# A nanobody on the helices and sheet edge of a Nitrospira response regulator

The surface covered by this nanobody belonged to a response regulator from Nitrospira. It ran from a short helix, across a β-strand, to a long helix near the end of the chain, and mixed nonpolar side chains with charged and polar ones.

Target sequence: MSIPSVFVVDDDEVVRLNIGKKLSRLHCSVRAFESGEALMEFLRDYRDEPDVILVDYKMGGMNGVETLQAIRKFSSVPAIIFTAYEGRIDPQEIKEIGNCEVMIKTVDLHNLSHMVNGVMALRNLRKVDCWVDTGGLPT

Starting nanobody: QVQLVESGGGLVQAGGSLRLSCAASGSIFSMLPMGWYRQAPGKQRELVAAIGYMGMTGYADSVKGRFTLSRDNAKNTVYLQMNSLKPEDTAVYYCNVLGSGNYWGQGTQVTVSS

Structure prediction before any mutation:
């Protein structure tokens, strides 16, 4: 099986659904979680890691950094922190998590496709045999 | 509103080196991942290297070990260092926001003679 697996963590239901739709159109298998706690419970119970975790920076319970720090106790799975603003992210914290990148959430949903395509293209280059930007998938 | 300008291409002998630059205007791309693509005559454009804002990189197998991508976020510029060039590297090289179909510039020609 070569379909990329992506876990999405965001406490905003609309954002979660829209990211999920975009990733599915890019032929990704998507599982969405409403919190860092929900993700941690799933990983503990099933031990089924994705190819990439996309996690919101600011969430009501565990934030994105705290969630990834907890994951790093048992996994080096690649991660991307989505943030609404760049001025609140300490680059040293991100580097200390390891195997982690940051993307700015845009103010409009149209730019989510650029972020999603960017994640998958970067991930696919590192894996070498997966979907790269197909360009032609219908919306 | 967004413009990407590629430079640094040229004619070089096999085994030589070139350094390409991609300068971006517009603030919305300052934290987006960027990629270098190439297109040889009669072939599809292909992604050869990509870099995230925090420096995470990926390379196509055909260029691994020979090409090195870096970025200067303060200058909104991405660099591709190409070493040990081969005739099959001959192409027009483009930069773009990774996964975007919309911001293609004129590109910069790289020609590697045998």
């Amino acid at each position: 099986m070569s379909i990329p697996s992506v876990f999405v963590v965001d406490d905003d239901e609309v954002v979660r659904l829209n990211i999920g739709k975009k990733l599915s159109r890019l032929h990704c298998s998507v599982r969405a979680f409403e919190s860092g706690e929900a993700l941690m419970e799933f990983l503990r119970d099933y031990r089924d890691e994705p190819d990439v975790i996309l996690v919101d920076y600011k969430m009501g319970g565990m934030n994105g950094v705290e969630t990834l720090q907890a994951i790093r106790k048992f996994s080096s799975v690649p991660a991307i922190i989505f943030t609404a603003y760049e001025g609140r992210i300490d680059p040293q914290e991100i580097k200390e998590i390891g195997n982690c990148e940051v993307m700015i959430k845009t103010v409009d949903l149209h730019n989510l496709s650029h972020m999603v395509n960017g994640v998958m293209a970067l991930r696919n280059l590192r894996k070498v045999d997966c979907w790269v930007d197909t360009g032609g998938l219908p919306t | 509103q967004v413009q990407l300008v590629e430079s640094g291409g040229g004619l070089v002998q096999a085994g030589g080196s070139l350094r390409l630059s991609c300068a971006a205007s517009g603030s919305i791309f300052s934290m987006l991942p960027m990629g270098w693509y190439r297109q040889a005559p009669g072939k599809q454009r292909e992604l050869v290297a990509a870099i995230g804002y925090m420096g995470m990189t990926g390379y196509a197998d055909s260029v691994k070990g020979r090409f090195t991508l870096s970025r200067d976020n303060a200058k909104n510029t991405v660099y591709l260092q190409m070493n040990s060039l081969k005739p099959e590297d001959t192409a027009v090289y483009y930069c773009n926001v990774l996964g975007s179909g919309n911001y293609w510039g004129q590109g910069t020609q790289v020609t590697v003679s045998s």

Every structure and binding outcome here was computed, not measured. Residues are numbered sequentially along each chain, not by an antibody scheme.

At the start, the binder's CDR2 backbone hydrogen-bonded to target Glu101 and Arg126, while Met54 lay against target Pro91, Ile94 and Lys95. In CDR1, Met31 met target Glu86, Val102 and Ile104, and in CDR3, Val97 and Leu98 rested on the long helix. Each mutant carried one binder edit and was compared with the template, the best design up to that point.

## Gly58Ala

According to the prediction, Gly58Ala made the binder no better or worse at holding the target. This CDR2 glycine had grazed target Leu122, Leu125 and Arg126. The added methyl settled against Leu122, but binder Thr57 lost its backbone hydrogen bond to Arg126. Gain and loss may have cancelled, and the template kept glycine.

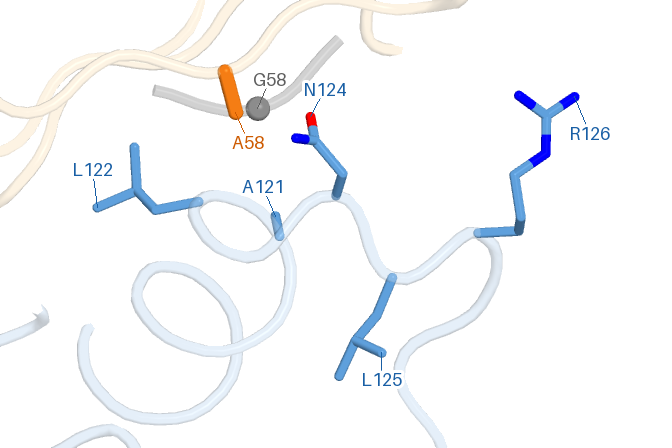
Gly58Ala near target Leu122, Leu125 and Arg126, with the old side chain gray, the new one orange and target residues blue. Here and below, any dashes link polar atoms that lie close in one sampled model; the text goes by what most predictions agree on, which may be fewer bonds.

## Gly58Lys

Introduced into this binder, Gly58Lys was a predicted setback for binding. The mutant could not be placed reliably on the target. A site that accepted a methyl perhaps had no use for a long, positive side chain beside target Leu122 and Arg126.

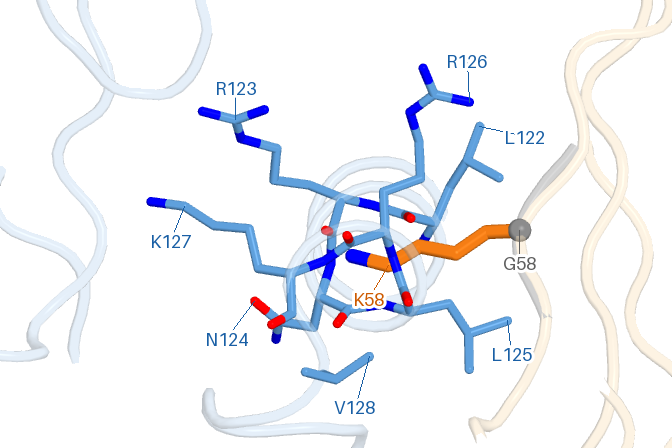
Gly58Lys laid onto the earlier pose, near target Leu122, Leu125 and Arg126.

## Pro33Asn

The model indicated impaired binding for Pro33Asn. In CDR1, proline had lain against target Met103 and Gly118, whereas the mutant found no dependable arrangement. Asparagine plausibly suited this nonpolar spot poorly, and it also lacked proline's restraint on the backbone.

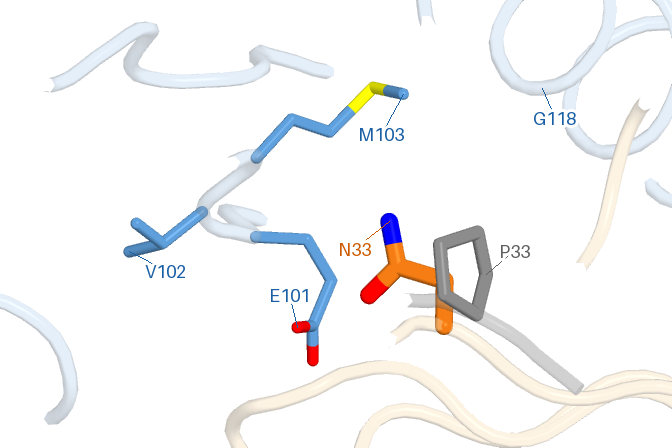
Pro33Asn with target Met103 and Gly118.

## Ala50Thr

With Ala50Thr in place, predicted binding fell. The CDR2 alanine had only brushed target Leu122 and Leu125, and the mutant's position was uncertain. A branched, more polar side chain may have crowded those leucines.

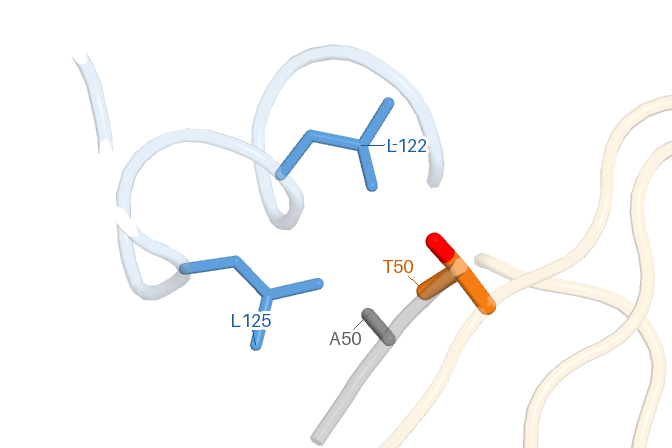
Ala50Thr with target Leu122 and Leu125.

## Pro33Asp

Modelled binding after Pro33Asp was worse than that of the template. As with asparagine, no convincing complex emerged. Burying a carboxylate against target Met103 and Gly118 would be costly, although the loss of the proline ring could account for both results.

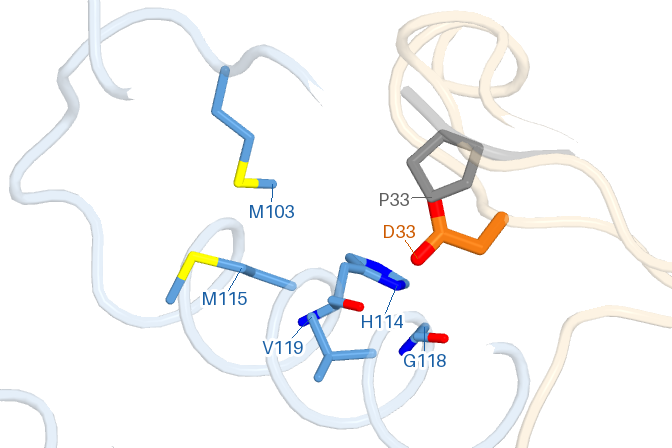
Pro33Asp with target Met103, Met115 and Gly118.

## Tyr59Met

When Tyr59Met was introduced, binding was predicted to improve. Both side chains made only glancing contact with target Leu125, so this CDR2 position did not itself explain the gain. The binder shifted, however, bringing its Leu32 against target Met115 and its Ala50 against target Leu122. The benefit probably came through this reseating, and the mutant became the template.

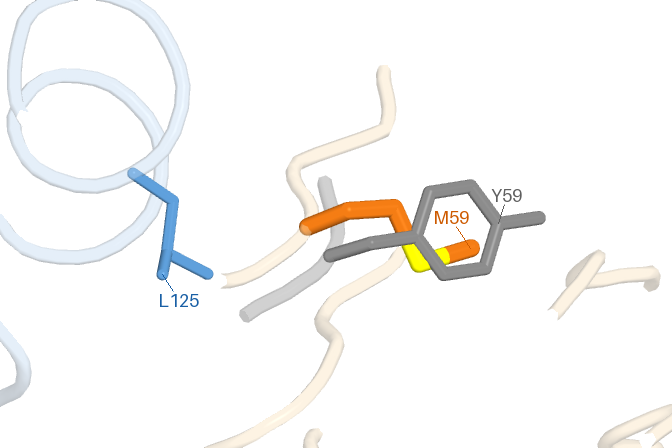
Tyr59Met with target Leu125.

## Leu32Tyr

According to the prediction, Leu32Tyr made the binder worse at holding the target. The CDR1 leucine had nestled against target His114 and Met115, but the tyrosine mutant had no well-defined placement. Its longer, rigid ring may not have fitted that stretch of helix.

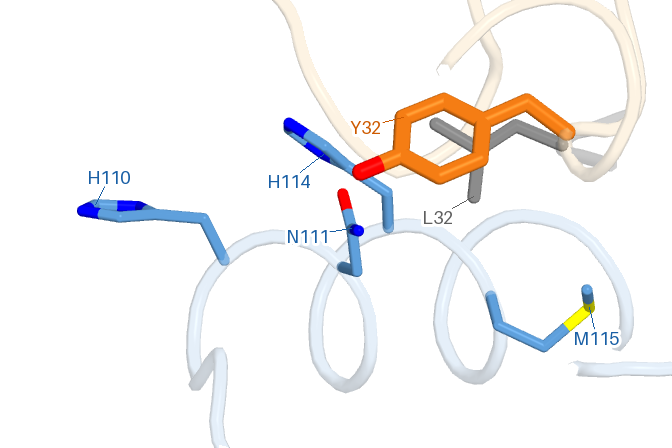
Leu32Tyr laid onto the earlier pose, near target His114 and Met115.

## Asn102Asp

Asn102Asp was a neutral change for computed binding. The CDR3 asparagine had made no lasting contact, and aspartate, in a shifted complex, only skimmed target His110 and His114. The new charge seemed too peripheral to matter, and the edit was not kept.

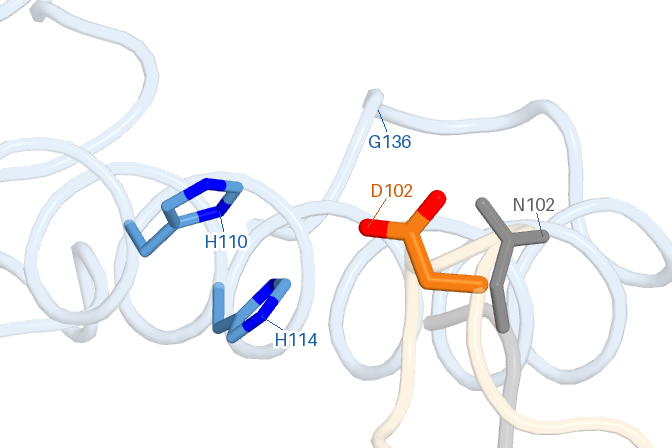
Asn102Asp with target His110 and His114.

## Tyr53Phe

The model returned essentially unaltered binding for Tyr53Phe. Removing the hydroxyl from this CDR2 residue erased a hydrogen bond to target Glu86, while the backbone bond to target Glu101 survived. The hydroxyl apparently contributed little, as is common when water competes for a polar group. The template retained tyrosine.

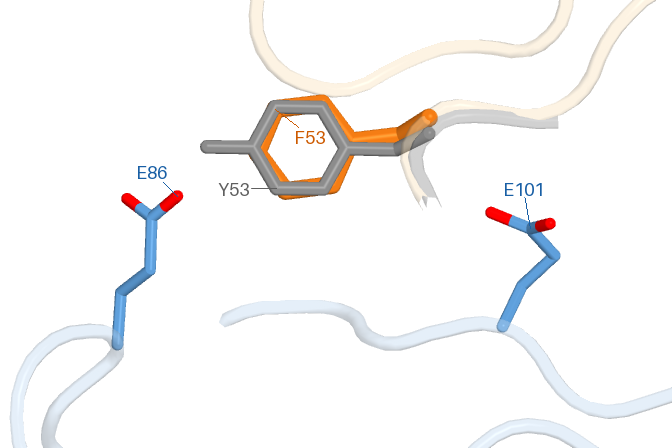
Tyr53Phe with target Glu86 and Glu101.

## Met56Tyr

With Met56Tyr in place, predicted binding rose. The CDR2 methionine had touched target Asn99, Glu101 and Leu122, with a backbone hydrogen bond to Glu101. Tyrosine instead lay against target Lys95, Gly98 and Arg126 and hydrogen-bonded to the Lys95 backbone.

The binder moved, and its Ala50 and Met54 lost contact with target Leu122 and Val102, respectively. A broad ring between two long basic side chains, anchored by its hydroxyl, appeared to outweigh these losses. This mutant, which also carried Met59, became the template.

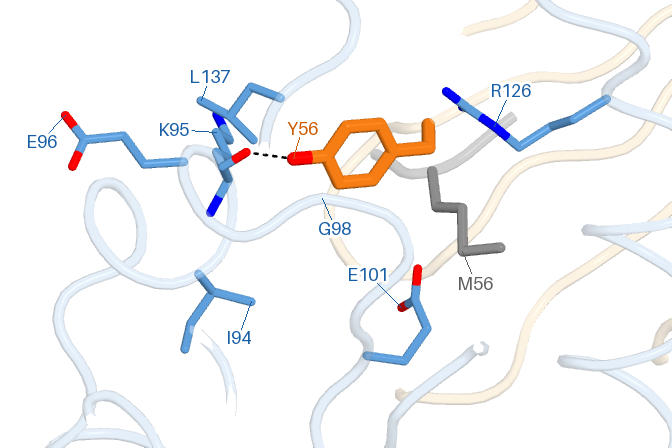
Met56Tyr with target Lys95, Gly98, Glu101 and Arg126.

## Leu32Lys

Modelled binding after Leu32Lys was far worse than that of the template. No trustworthy arrangement replaced leucine's fit against target His114 and Met115. Together with the tyrosine result, this suggested a site suited to a nonpolar side chain of moderate size.

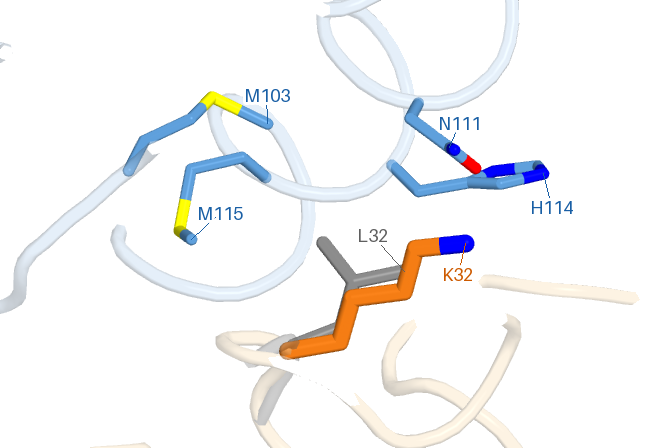
Leu32Lys laid onto the earlier pose, near target His114 and Met115.

## Tyr53Leu

When Tyr53Leu was introduced, binding was predicted to weaken. The backbone bond to target Glu101 persisted, but the binder shifted and its Met31 came away from target Glu86, Val102 and Ile104. Since phenylalanine had been tolerated in an earlier template, the aromatic ring may have helped hold CDR1 in position.

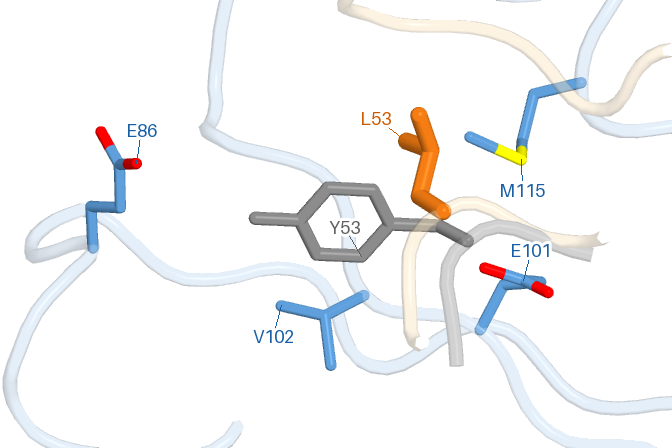
Tyr53Leu with target Glu86, Glu101 and Val102.

## Tyr56Arg

According to the prediction, Tyr56Arg made the binder much worse at holding the target. Tyrosine had bridged target Lys95, Gly98 and Arg126, whereas the mutant could not be positioned with any certainty. Arginine removed the ring and brought positive charge toward two basic residues, so repulsion was a likely contributor.

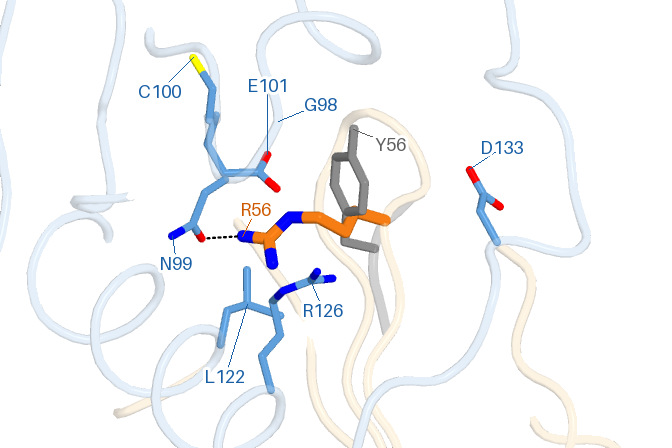
Tyr56Arg with target Gly98, Glu101 and Arg126.

## Pro33Leu

Pro33Leu was a large setback for predicted binding. In this template, proline sat against target Met115 and Gly118, and the mutant had no credible fit. Because leucine is nonpolar, polarity alone could not explain all three losses at this position. Proline's compact shape or backbone restraint was the likelier requirement.

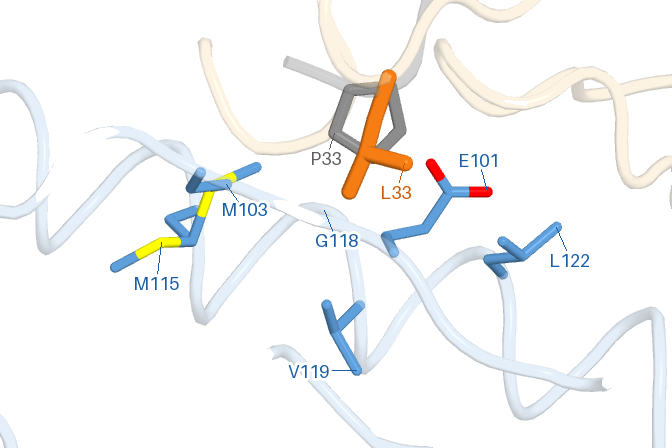
Pro33Leu with target Met103, Met115 and Gly118.

## Tyr53Met

The model indicated impaired binding for Tyr53Met. As with leucine, the backbone bond to target Glu101 remained while the binder moved, and its Met31 lost target Val102 and Ile104. A flexible nonpolar chain seemed no substitute for a flat ring.

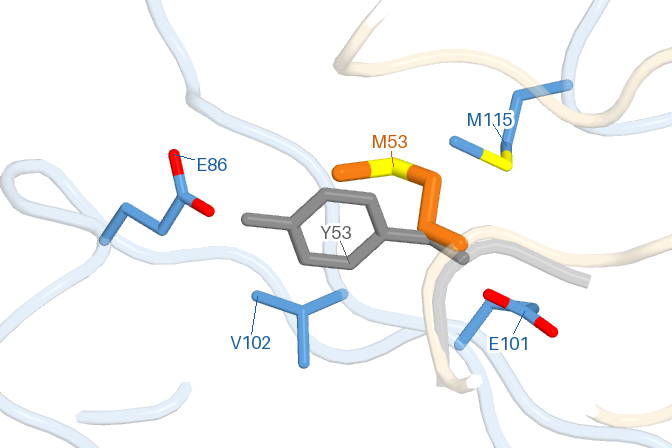
Tyr53Met with target Glu86, Glu101 and Val102.

## Phe29Ser

With Phe29Ser in place, predicted binding rose sharply. The bulky CDR1 phenylalanine had scarcely reached target Asn111. Serine lay against that residue and hydrogen-bonded to it through the binder backbone, as did binder Ser27. In CDR3, Ser100 gained a hydrogen bond to target His114 and contact with target Asn117.

The smaller side chain probably let the loop approach the helix, so that its backbone could pair with the asparagine. This mutant became the template.

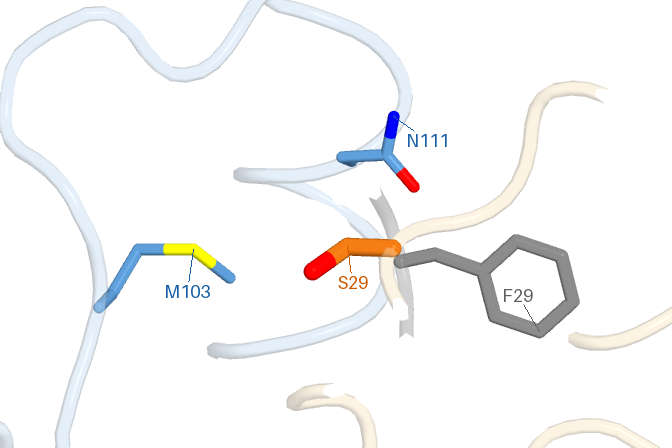
Phe29Ser with target Met103 and Asn111.

## Val97Thr

Modelled binding after Val97Thr was worse than that of the template. Threonine kept the CDR3 valine's contact with target His114 and added a hydrogen bond to it. However, binder Ser27 and Ser29 both lost their backbone bonds to target Asn111, and Ser29 no longer lay against it. One local bond apparently did not repay the disturbance to CDR1, and valine stayed.

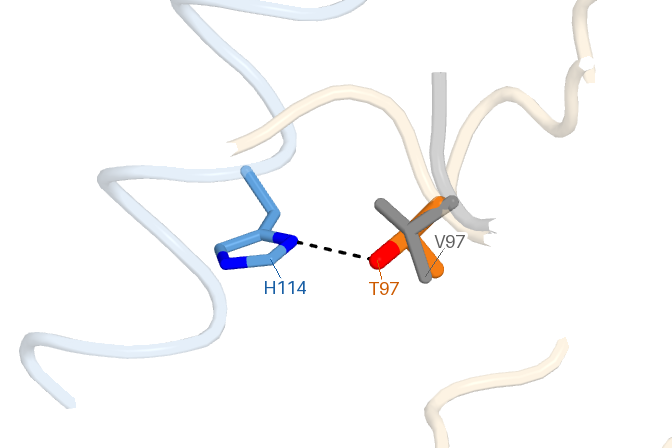
Val97Thr with target His114.

## The resulting design

The best design combined Tyr59Met, Met56Tyr and Phe29Ser. It was predicted to bind far better than the starting nanobody, although its modelled interface was only moderately certain.

Final sequence: QVQLVESGGGLVQAGGSLRLSCAASGSISSMLPMGWYRQAPGKQRELVAAIGYMGYTGMADSVKGRFTLSRDNAKNTVYLQMNSLKPEDTAVYYCNVLGSGNYWGQGTQVTVSS

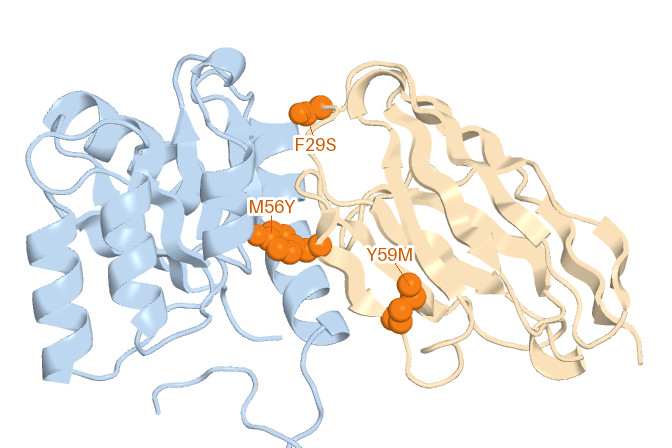
The whole final complex, with the target pale blue, the binder pale orange and side chains that differ from the start as orange spheres.

## What this target asked of a binder

Along the target's long helix, the predictions favored a small residue at binder position 29, with the CDR1 backbone bonded to target Asn111. They also favored Leu32 against target His114 and Met115, Pro33 against Met115 and Gly118, and nonpolar Val97 on His114. Binder Leu47, Leu98, Ser100 and Tyr103 contacted this helix too, but were never varied.

Across the strand and short helix, the predictions favored an aromatic ring at binder position 53, with the hydroxyl optional, and tyrosine at 56, between target Lys95 and Arg126. The backbone of binder residues 53 and 54 held target Glu101, while Met31 and Met54, both untested, supplied nonpolar contact. Methionine at 59 seemed to help indirectly.

The changes to avoid, by these predictions, were positive charge at binder positions 32, 56 and 58, extra bulk at 32 and 50, replacement of Pro33, aliphatic residues at 53, and a hydroxyl at 97 that came at the expense of the CDR1 hydrogen bonds.